# A minibinder against a bacterial response regulator receiver protein

Target, a bacterial response regulator receiver protein: MSEKQLILTVDTNHHNLKLLNKFLEKEGYQTISANSLEELDQILNQSLKIQLVLLDLTGFKSSIWERCEQIKNRQIPFLVISPRQNTVIQQASLAHGARSMLIKPLAIKQFLGLIKSFLKD

Starting binder: MYVLKVKGKEFEAEDKEELLKVIKRSLIRAKRKGEEILVAEISLEGEPSSSFKVEFRFEDGAIPVSVLEFNSDEFIDVLLDLYLGIDVND

Predicted structure:
């Protein structure tokens, strides 16, 4: 009960990762980040108790879907961050096992509420 | 106190609420002009080295934000509001 819950953030924009990580750490979570498919694979090959994945697909090639399937098969919930108009990405994310979409625009309170709803307590 | 630089113009904002309103007005203006992107740089008055920079892309139904840089934790709440999106269709 004393360890912080670990959230994996995935985004090709490292400034987005820095922003998300600082916010999540302020809210009491631990974070680990992947800025590329290579970094994501390295993290997924570690024995880490990742409780949630936040994934922004902007800038990733279609091989990202294989990683989404790996995350699903480990029974780790993942949420895909997407703008409202990108319905193709939204449909593909759900088909590849996303537990939900984080559809922008979104208030900070709603964002945090969705994250908390998928974390075990 | 914030200083906003956008399209070669400077604006001042007293607090976060006013800053977001000025940014929203700038976005509405850029959208009406048919701009593809808008880059904004925000700093603290009297502390110009404390800043962030963001890029807005105008897409149908949304304005995605890319954080280009930031160097102070003071900006996290403002940046997260921008990252999660501003509704300009009110």
């Amino acid at each position: 009960m004393s360890e912080k819950q670990l959230i994996l953030t995935v985004d090709t924009n490292h400034h987005n990762l820095k922003l998300l990580n600082k916010f999540l750490e302020k809210e009491g979570y631990q974070t680990i980040s992947a800025n590329s498919l290579e970094e994501l694979d390295q993290i997924l090959n570690q024995s880490l108790k990742i409780q949630l994945v936040l994934l922004d697909l902007t800038g990733f090639k279609s091989s990202i879907w294989e990683r989404c399937e790996q995350i699903k098969n480990r029974q780790i919930p993942f949420l895909v961050i997407s703008p409202r108009q990108n319905t193709v990405i939204q449909q593909a994310s759900l088909a590849h096992g996303a537990r939900s979409m984080l559809i922008k625009p979104l208030a900070i309170k709603q964002f945090l509420g969705l994250i908390k709803s998928f974390l075990k307590d | 106190m914030y200083v906003l630089k956008v399209k070669g113009k400077e604006f001042e904002a007293e607090d976060k609420e006013e800053l977001l309103k000025v940014i929203k007005r700038s976005l509405i203006r850029a959208k009406r002009k048919g701009e593809e992107i808008l880059v904004a740089e925000i700093s603290l008055e009297g502390e110009p080295s404390s800043s962030f920079k963001v890029e807005f892309r105008f897409e149908d139904g949304a304005i995605p934000v890319s954080v280009l840089e930031f160097n102070s934790d003071e900006f996290i709440d403002v940046l997260l509001d921008l990252y999660l999106g501003i509704d300009v269709n009110d």

All structures and outcomes here were predicted by computation and judged at the interface, not measured.

## The binder's tail, second helix and fifth strand

The first variant changed binder isoleucine 86 to methionine and aspartate 87 to serine, making for a better predicted binder. Neither loop position held a steady target contact before or after, so the contacts left the gain unexplained. This variant became the template, the best design so far and the basis for further substitutions.

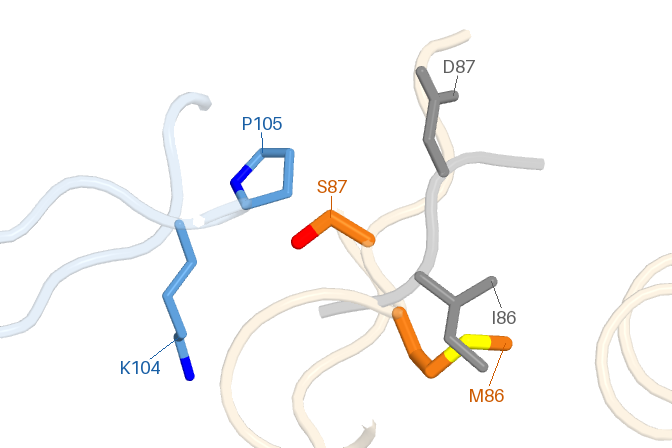
Isoleucine 86 to methionine and aspartate 87 to serine near target Lys104 and Pro105, with old side chains gray, new ones orange and target residues blue. Here and below, any dashes link polar atoms that lie close in one sampled model; only those that persist from model to model count as bonds in the text.

With serine 66 to asparagine and isoleucine 76 to alanine, expected binding was far weaker than the template's. Asn66 gained a hydrogen bond to target Asn13. However, Ile76 had rested against target Leu19, Lys22 and Phe23, whereas alanine only grazed Leu19. Lost hydrophobic packing was a plausible cause, though the pairing left that uncertain.

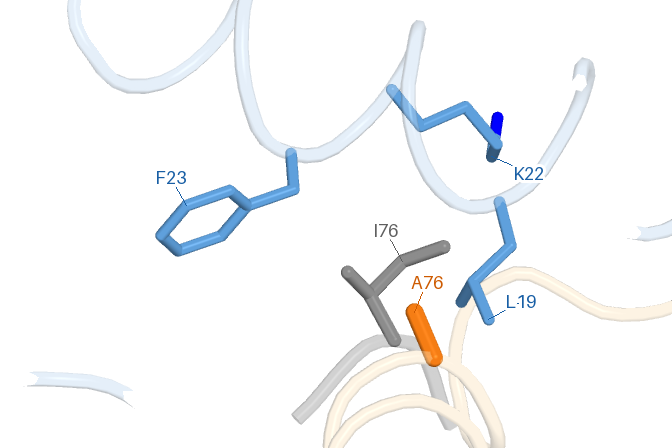
Isoleucine 76 to alanine beside target Leu19, Lys22 and Phe23.

The binder bearing serine 66 to glutamine and leucine 68 to phenylalanine underperformed the template in prediction. Gln66 still only brushed target Asn13, and Phe68 kept the backbone hydrogen bond to target His15. The larger side chains added no evident packing, while binder Val67 lost its backbone bond to Asn13.

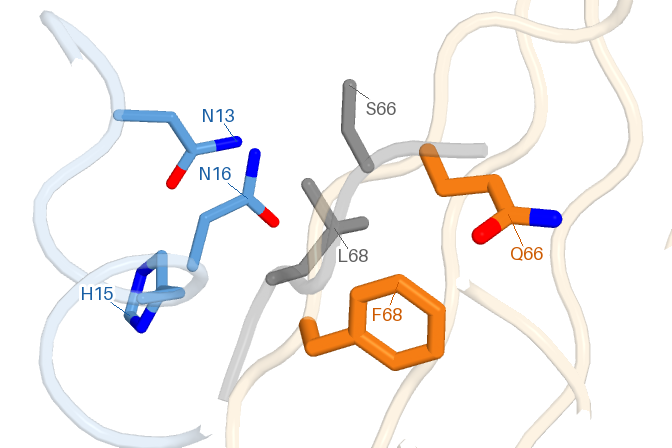
Leucine 68 to phenylalanine and serine 66 to glutamine near target Asn13, His15 and Asn16.

Proline 64 to isoleucine made for a better modelled binder and became the template. Proline had made no lasting contact, but isoleucine reached target Pro83. A branched nonpolar residue may have suited both that ring and the binder's strand, where proline is usually a poor fit.

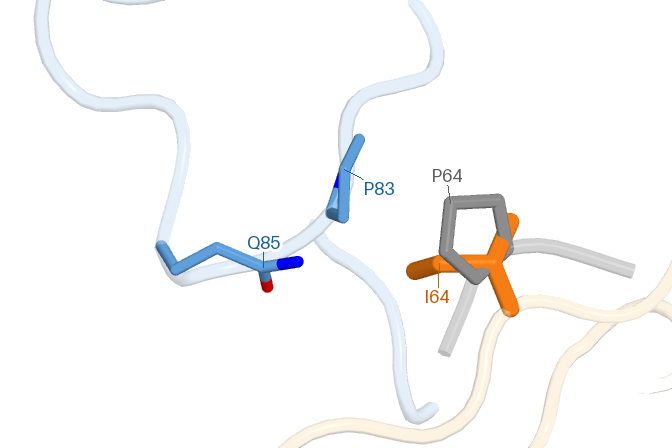
Proline 64 to isoleucine near target Pro83 and Gln85.

## The helix opposite target Leu19, Lys22 and Phe23

For the variant with glutamate 36 to aspartate and isoleucine 76 to serine, expected binding fell far below the template's. Position 36 had no steady target contact in either form. Ser76 lost target Phe23 and only skimmed Leu19 and Lys22.

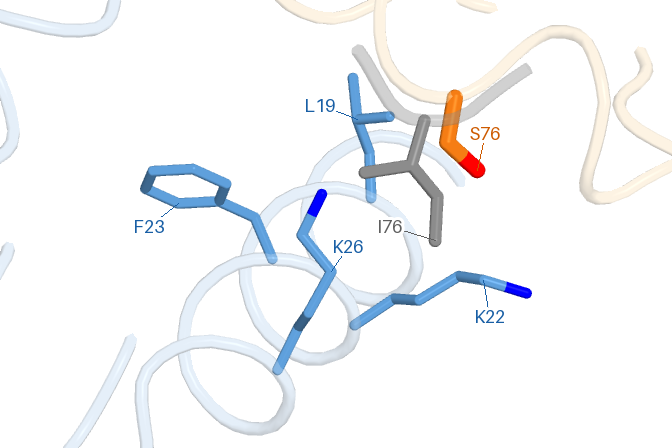
Isoleucine 76 to serine beside target Leu19, Lys22, Phe23 and Lys26.

The binder carrying arginine 32 to lysine and isoleucine 76 to serine was predicted to underperform the template by a wide margin. Neither residue at 32 engaged the target, and Ser76 again gave up isoleucine's packing.

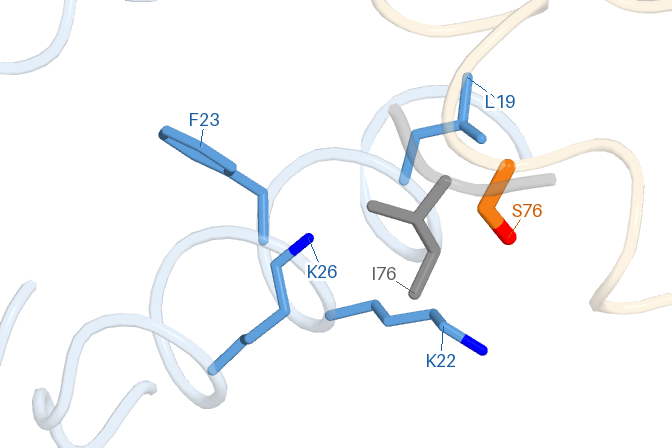
Isoleucine 76 to serine, from the Lys32 variant, with target Leu19, Lys22, Phe23 and Lys26.

Proline 48 to glutamate with isoleucine 76 to serine made for a much worse predicted binder. Loop position 48 remained out of steady contact. Ser76 kept target Lys22 but lost the hydrophobic Leu19 and Phe23.

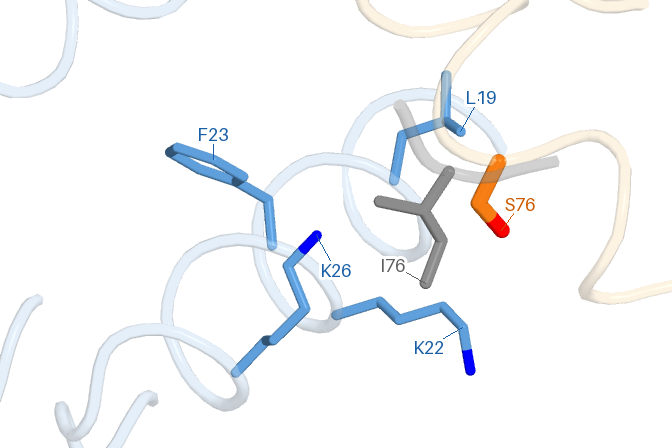
Isoleucine 76 to serine, from the Glu48 variant, with target Leu19, Lys22, Phe23 and Lys26.

With isoleucine 76 to serine alone, expected binding was far weaker than the template's. Serine was therefore sufficient for a large loss without its earlier partner substitutions. Small and polar, it hardly reached target Leu19 and Lys22, and probably left Phe23 poorly covered.

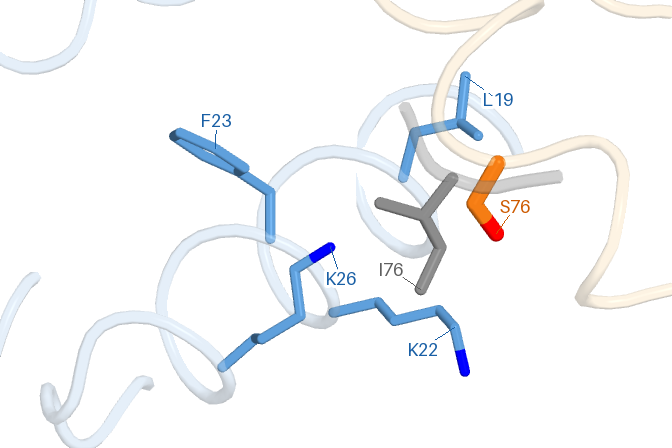
Isoleucine 76 to serine alone, facing target Leu19, Lys22, Phe23 and Lys26.

## The later turns of the second helix

The binder bearing aspartate 81 to glutamate underperformed the template in the models. The longer side chain turned a glancing contact with target Ile108 into a firm one, but binder Leu80 lost target Leu19 and binder Leu84 lost its packing with target Leu106. The local gain apparently came at the neighbors' expense.

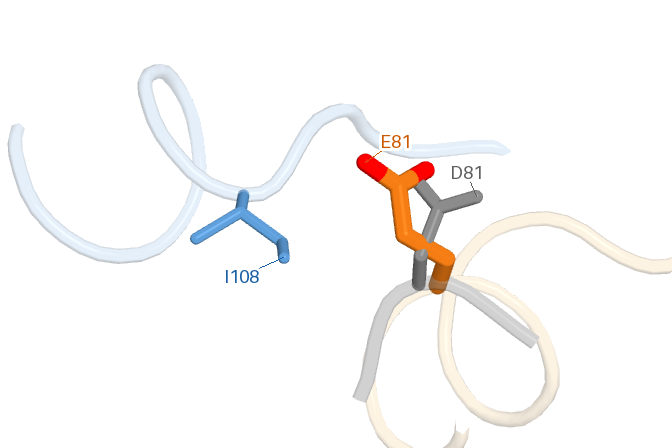
Aspartate 81 to glutamate beside target Ile108.

Leucine 79 to phenylalanine with leucine 84 to alanine made for a better predicted binder, which became the template. Leu79 had met only target Leu19, whereas the broader ring also covered Asn16 and Leu20. Ala84 gave up packing with target Leu106 and Ile108 but kept Phe111 and the backbone hydrogen bond to Leu106.

The binder's other contacts shifted too: Gly61 and Val65 gained backbone bonds to target Gln85 and Asn16, respectively, while Ile64 left target Pro83. This variant alone could not divide the credit between its substitutions.

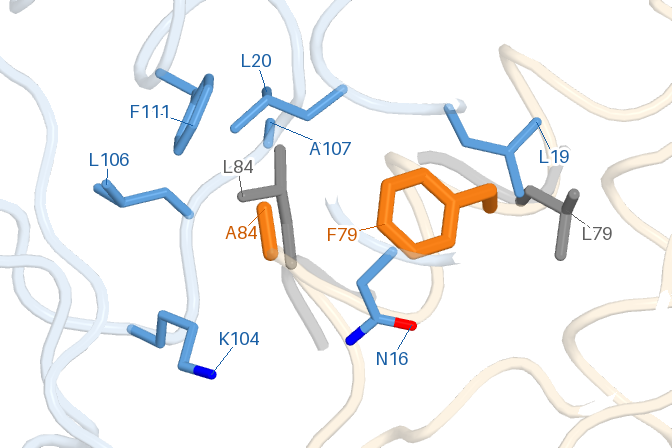
Leucine 84 to alanine and leucine 79 to phenylalanine among target Asn16, Leu19, Leu20, Lys104, Leu106, Ala107 and Phe111.

## The helical face and the strand beside it

For isoleucine 76 to aspartate with leucine 80 to alanine, expected binding was far weaker than the template's. Asp76 formed a salt bridge with target Lys26 but placed a charge against Phe23. Ala80 kept Phe23 while losing target Ile108 and Phe111. Either the misplaced charge or the lost bulk could have outweighed the bridge.

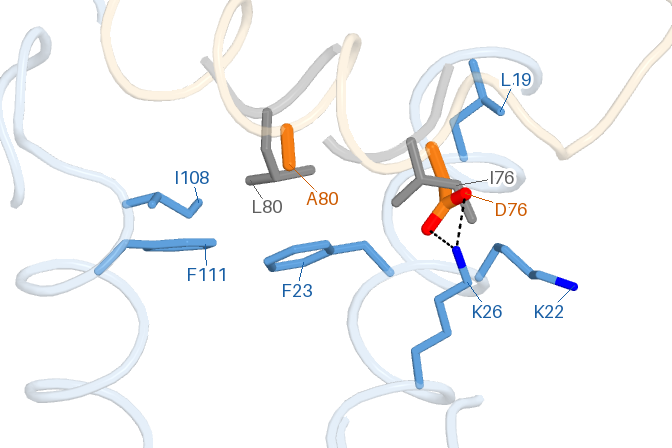
Isoleucine 76 to aspartate and leucine 80 to alanine with target Leu19, Lys22, Phe23, Lys26, Ile108 and Phe111.

The binder bearing phenylalanine 70 to methionine and alanine 84 to glutamine fell far short of the template in prediction. No reliable bound arrangement emerged, so new contacts could not be read. Phe70 had lain across target His15, Lys18, Leu19 and Lys22, and Ala84 against Phe111. Removing the ring or crowding in a polar side chain might have been responsible.

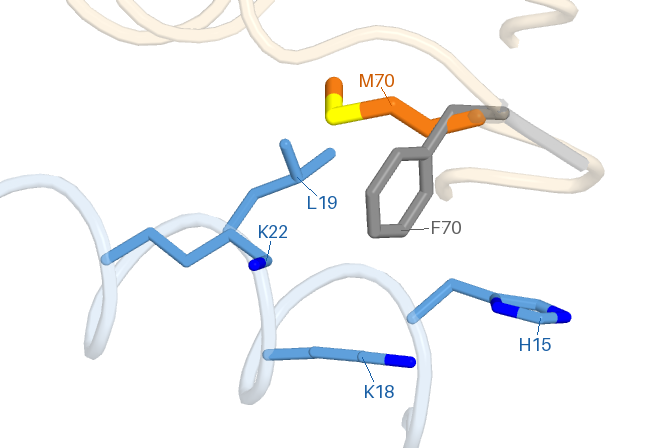
Phenylalanine 70 to methionine, overlaid on the template's pose, with target His15, Lys18, Leu19 and Lys22.

Isoleucine 76 to tyrosine made for a much worse predicted binder, which the modelling could not place with confidence. Tyrosine may have been too bulky for isoleucine's space against target Lys22 and Phe23. Taken with the smaller replacements, this suggested that shape mattered alongside hydrophobicity.

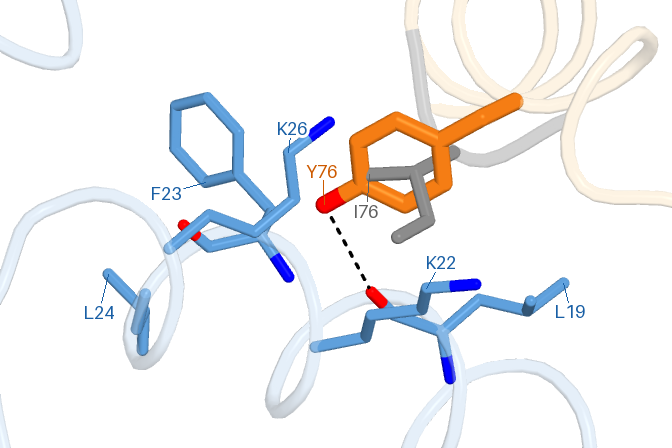
Isoleucine 76 to tyrosine near target Leu19, Lys22, Phe23, Leu24 and Lys26.

With phenylalanine 79 to leucine and aspartate 81 to methionine, expected binding dropped far below the template's. Leu79 retained target Leu19 but lost Asn16 and Leu20. Met81, although nonpolar, made less contact with target Ile108 than aspartate had.

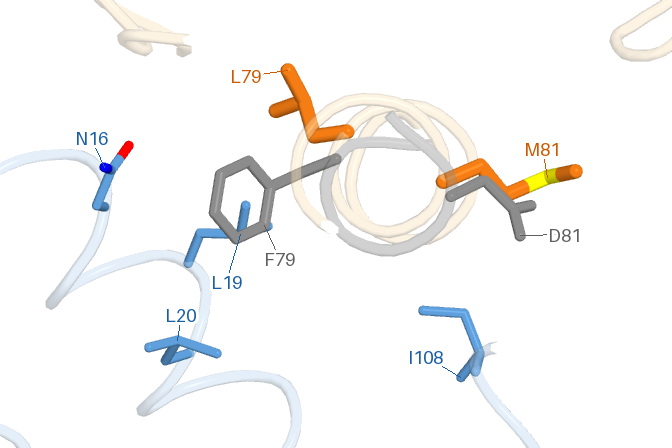
Phenylalanine 79 to leucine and aspartate 81 to methionine with target Asn16, Leu19, Leu20 and Ile108.

The binder carrying serine 66 to arginine and serine 87 to lysine was predicted to underperform the template greatly. Arg66, like serine, only grazed target Asn13 and Asn16. Ser87 had by now settled against target Pro105, and lysine loosened that contact. Binder Leu80 also lost target Phe111, but neither substitution could be singled out.

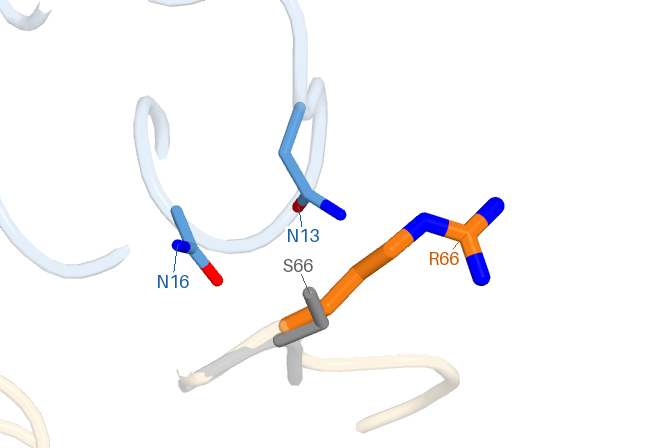
Serine 66 to arginine near target Asn13 and Asn16.

Proline 48 to glutamate with isoleucine 76 to aspartate made for a far worse modelled binder. Position 48 again had no steady contact. Asp76 touched target Leu19, Lys22 and Phe23 and formed a salt bridge with Lys26, but binder Asp77 lost its own bridge to that lysine. The aspartate likely paid for shedding water beside nonpolar residues while merely replacing an existing ion pair.

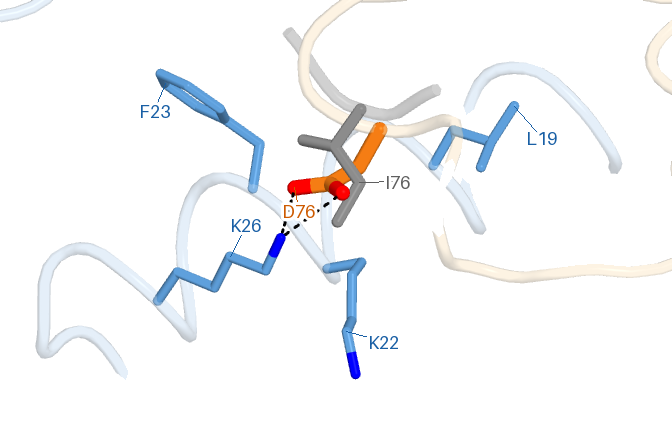
Isoleucine 76 to aspartate with target Leu19, Lys22, Phe23 and Lys26.

For phenylalanine 79 to leucine alone, expected binding was far weaker than the template's. Packing with target Asn16 and Leu20 vanished, as did the backbone bonds from binder Gly61 and Val65. This isolated the ring's value, at least alongside Ala84, and suggested that it also helped seat the strand.

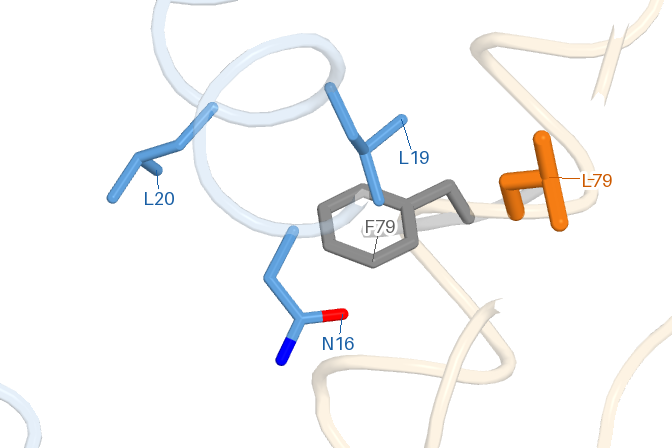
Phenylalanine 79 to leucine beside target Asn16, Leu19 and Leu20.

## What the predictions favor at this interface

The best design overall carried Ile64, Phe79, Ala84, Met86 and Ser87. It had a confidently modelled interface and was predicted to bind far better than the starting binder.

Final binder: MYVLKVKGKEFEAEDKEELLKVIKRSLIRAKRKGEEILVAEISLEGEPSSSFKVEFRFEDGAIIVSVLEFNSDEFIDVFLDLYAGMSVND

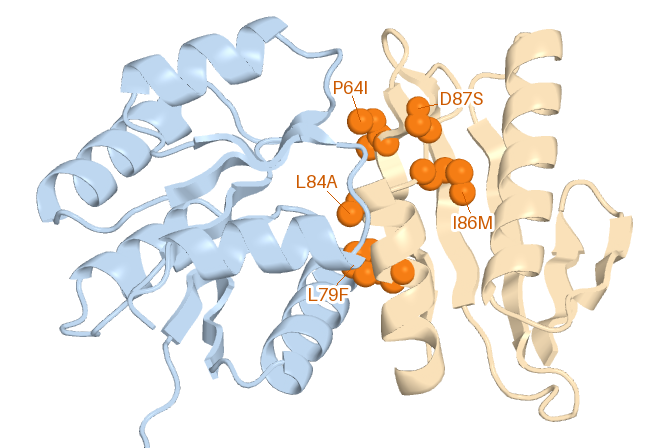
The final complex, with the target pale blue, the binder pale orange and side chains that differ from the start as orange spheres.

The predictions favored a well-fitted hydrophobic face on the binder's second helix. The clearest preferences were isoleucine at 76, against target Lys22 and Phe23, and phenylalanine at 79, over target Asn16, Leu19 and Leu20. Binder Leu80 spanned target Phe23, Ile108 and Phe111, and Phe70 covered the stretch from target His15 to Lys22, though neither was changed alone. Alanine sufficed at 84 alongside Phe79. Isoleucine was preferred to proline at 64, ending up against target Thr58.

Polar contacts completed the interface. Binder Asp73 and Asp77 paired with target Lys22 and Lys26, and binder Tyr83 hydrogen-bonded to target Asp56. The backbone of binder Val65, Val67 and Leu68 engaged target His15 and Asn16.

The models argued against small, charged or oversized residues at binder position 76, leucine at 79 and glutamate at 81. Larger residues at 66 appeared only in poorer variants, though always with another substitution. An added hydrogen bond or salt bridge was not enough when the hydrophobic fit suffered.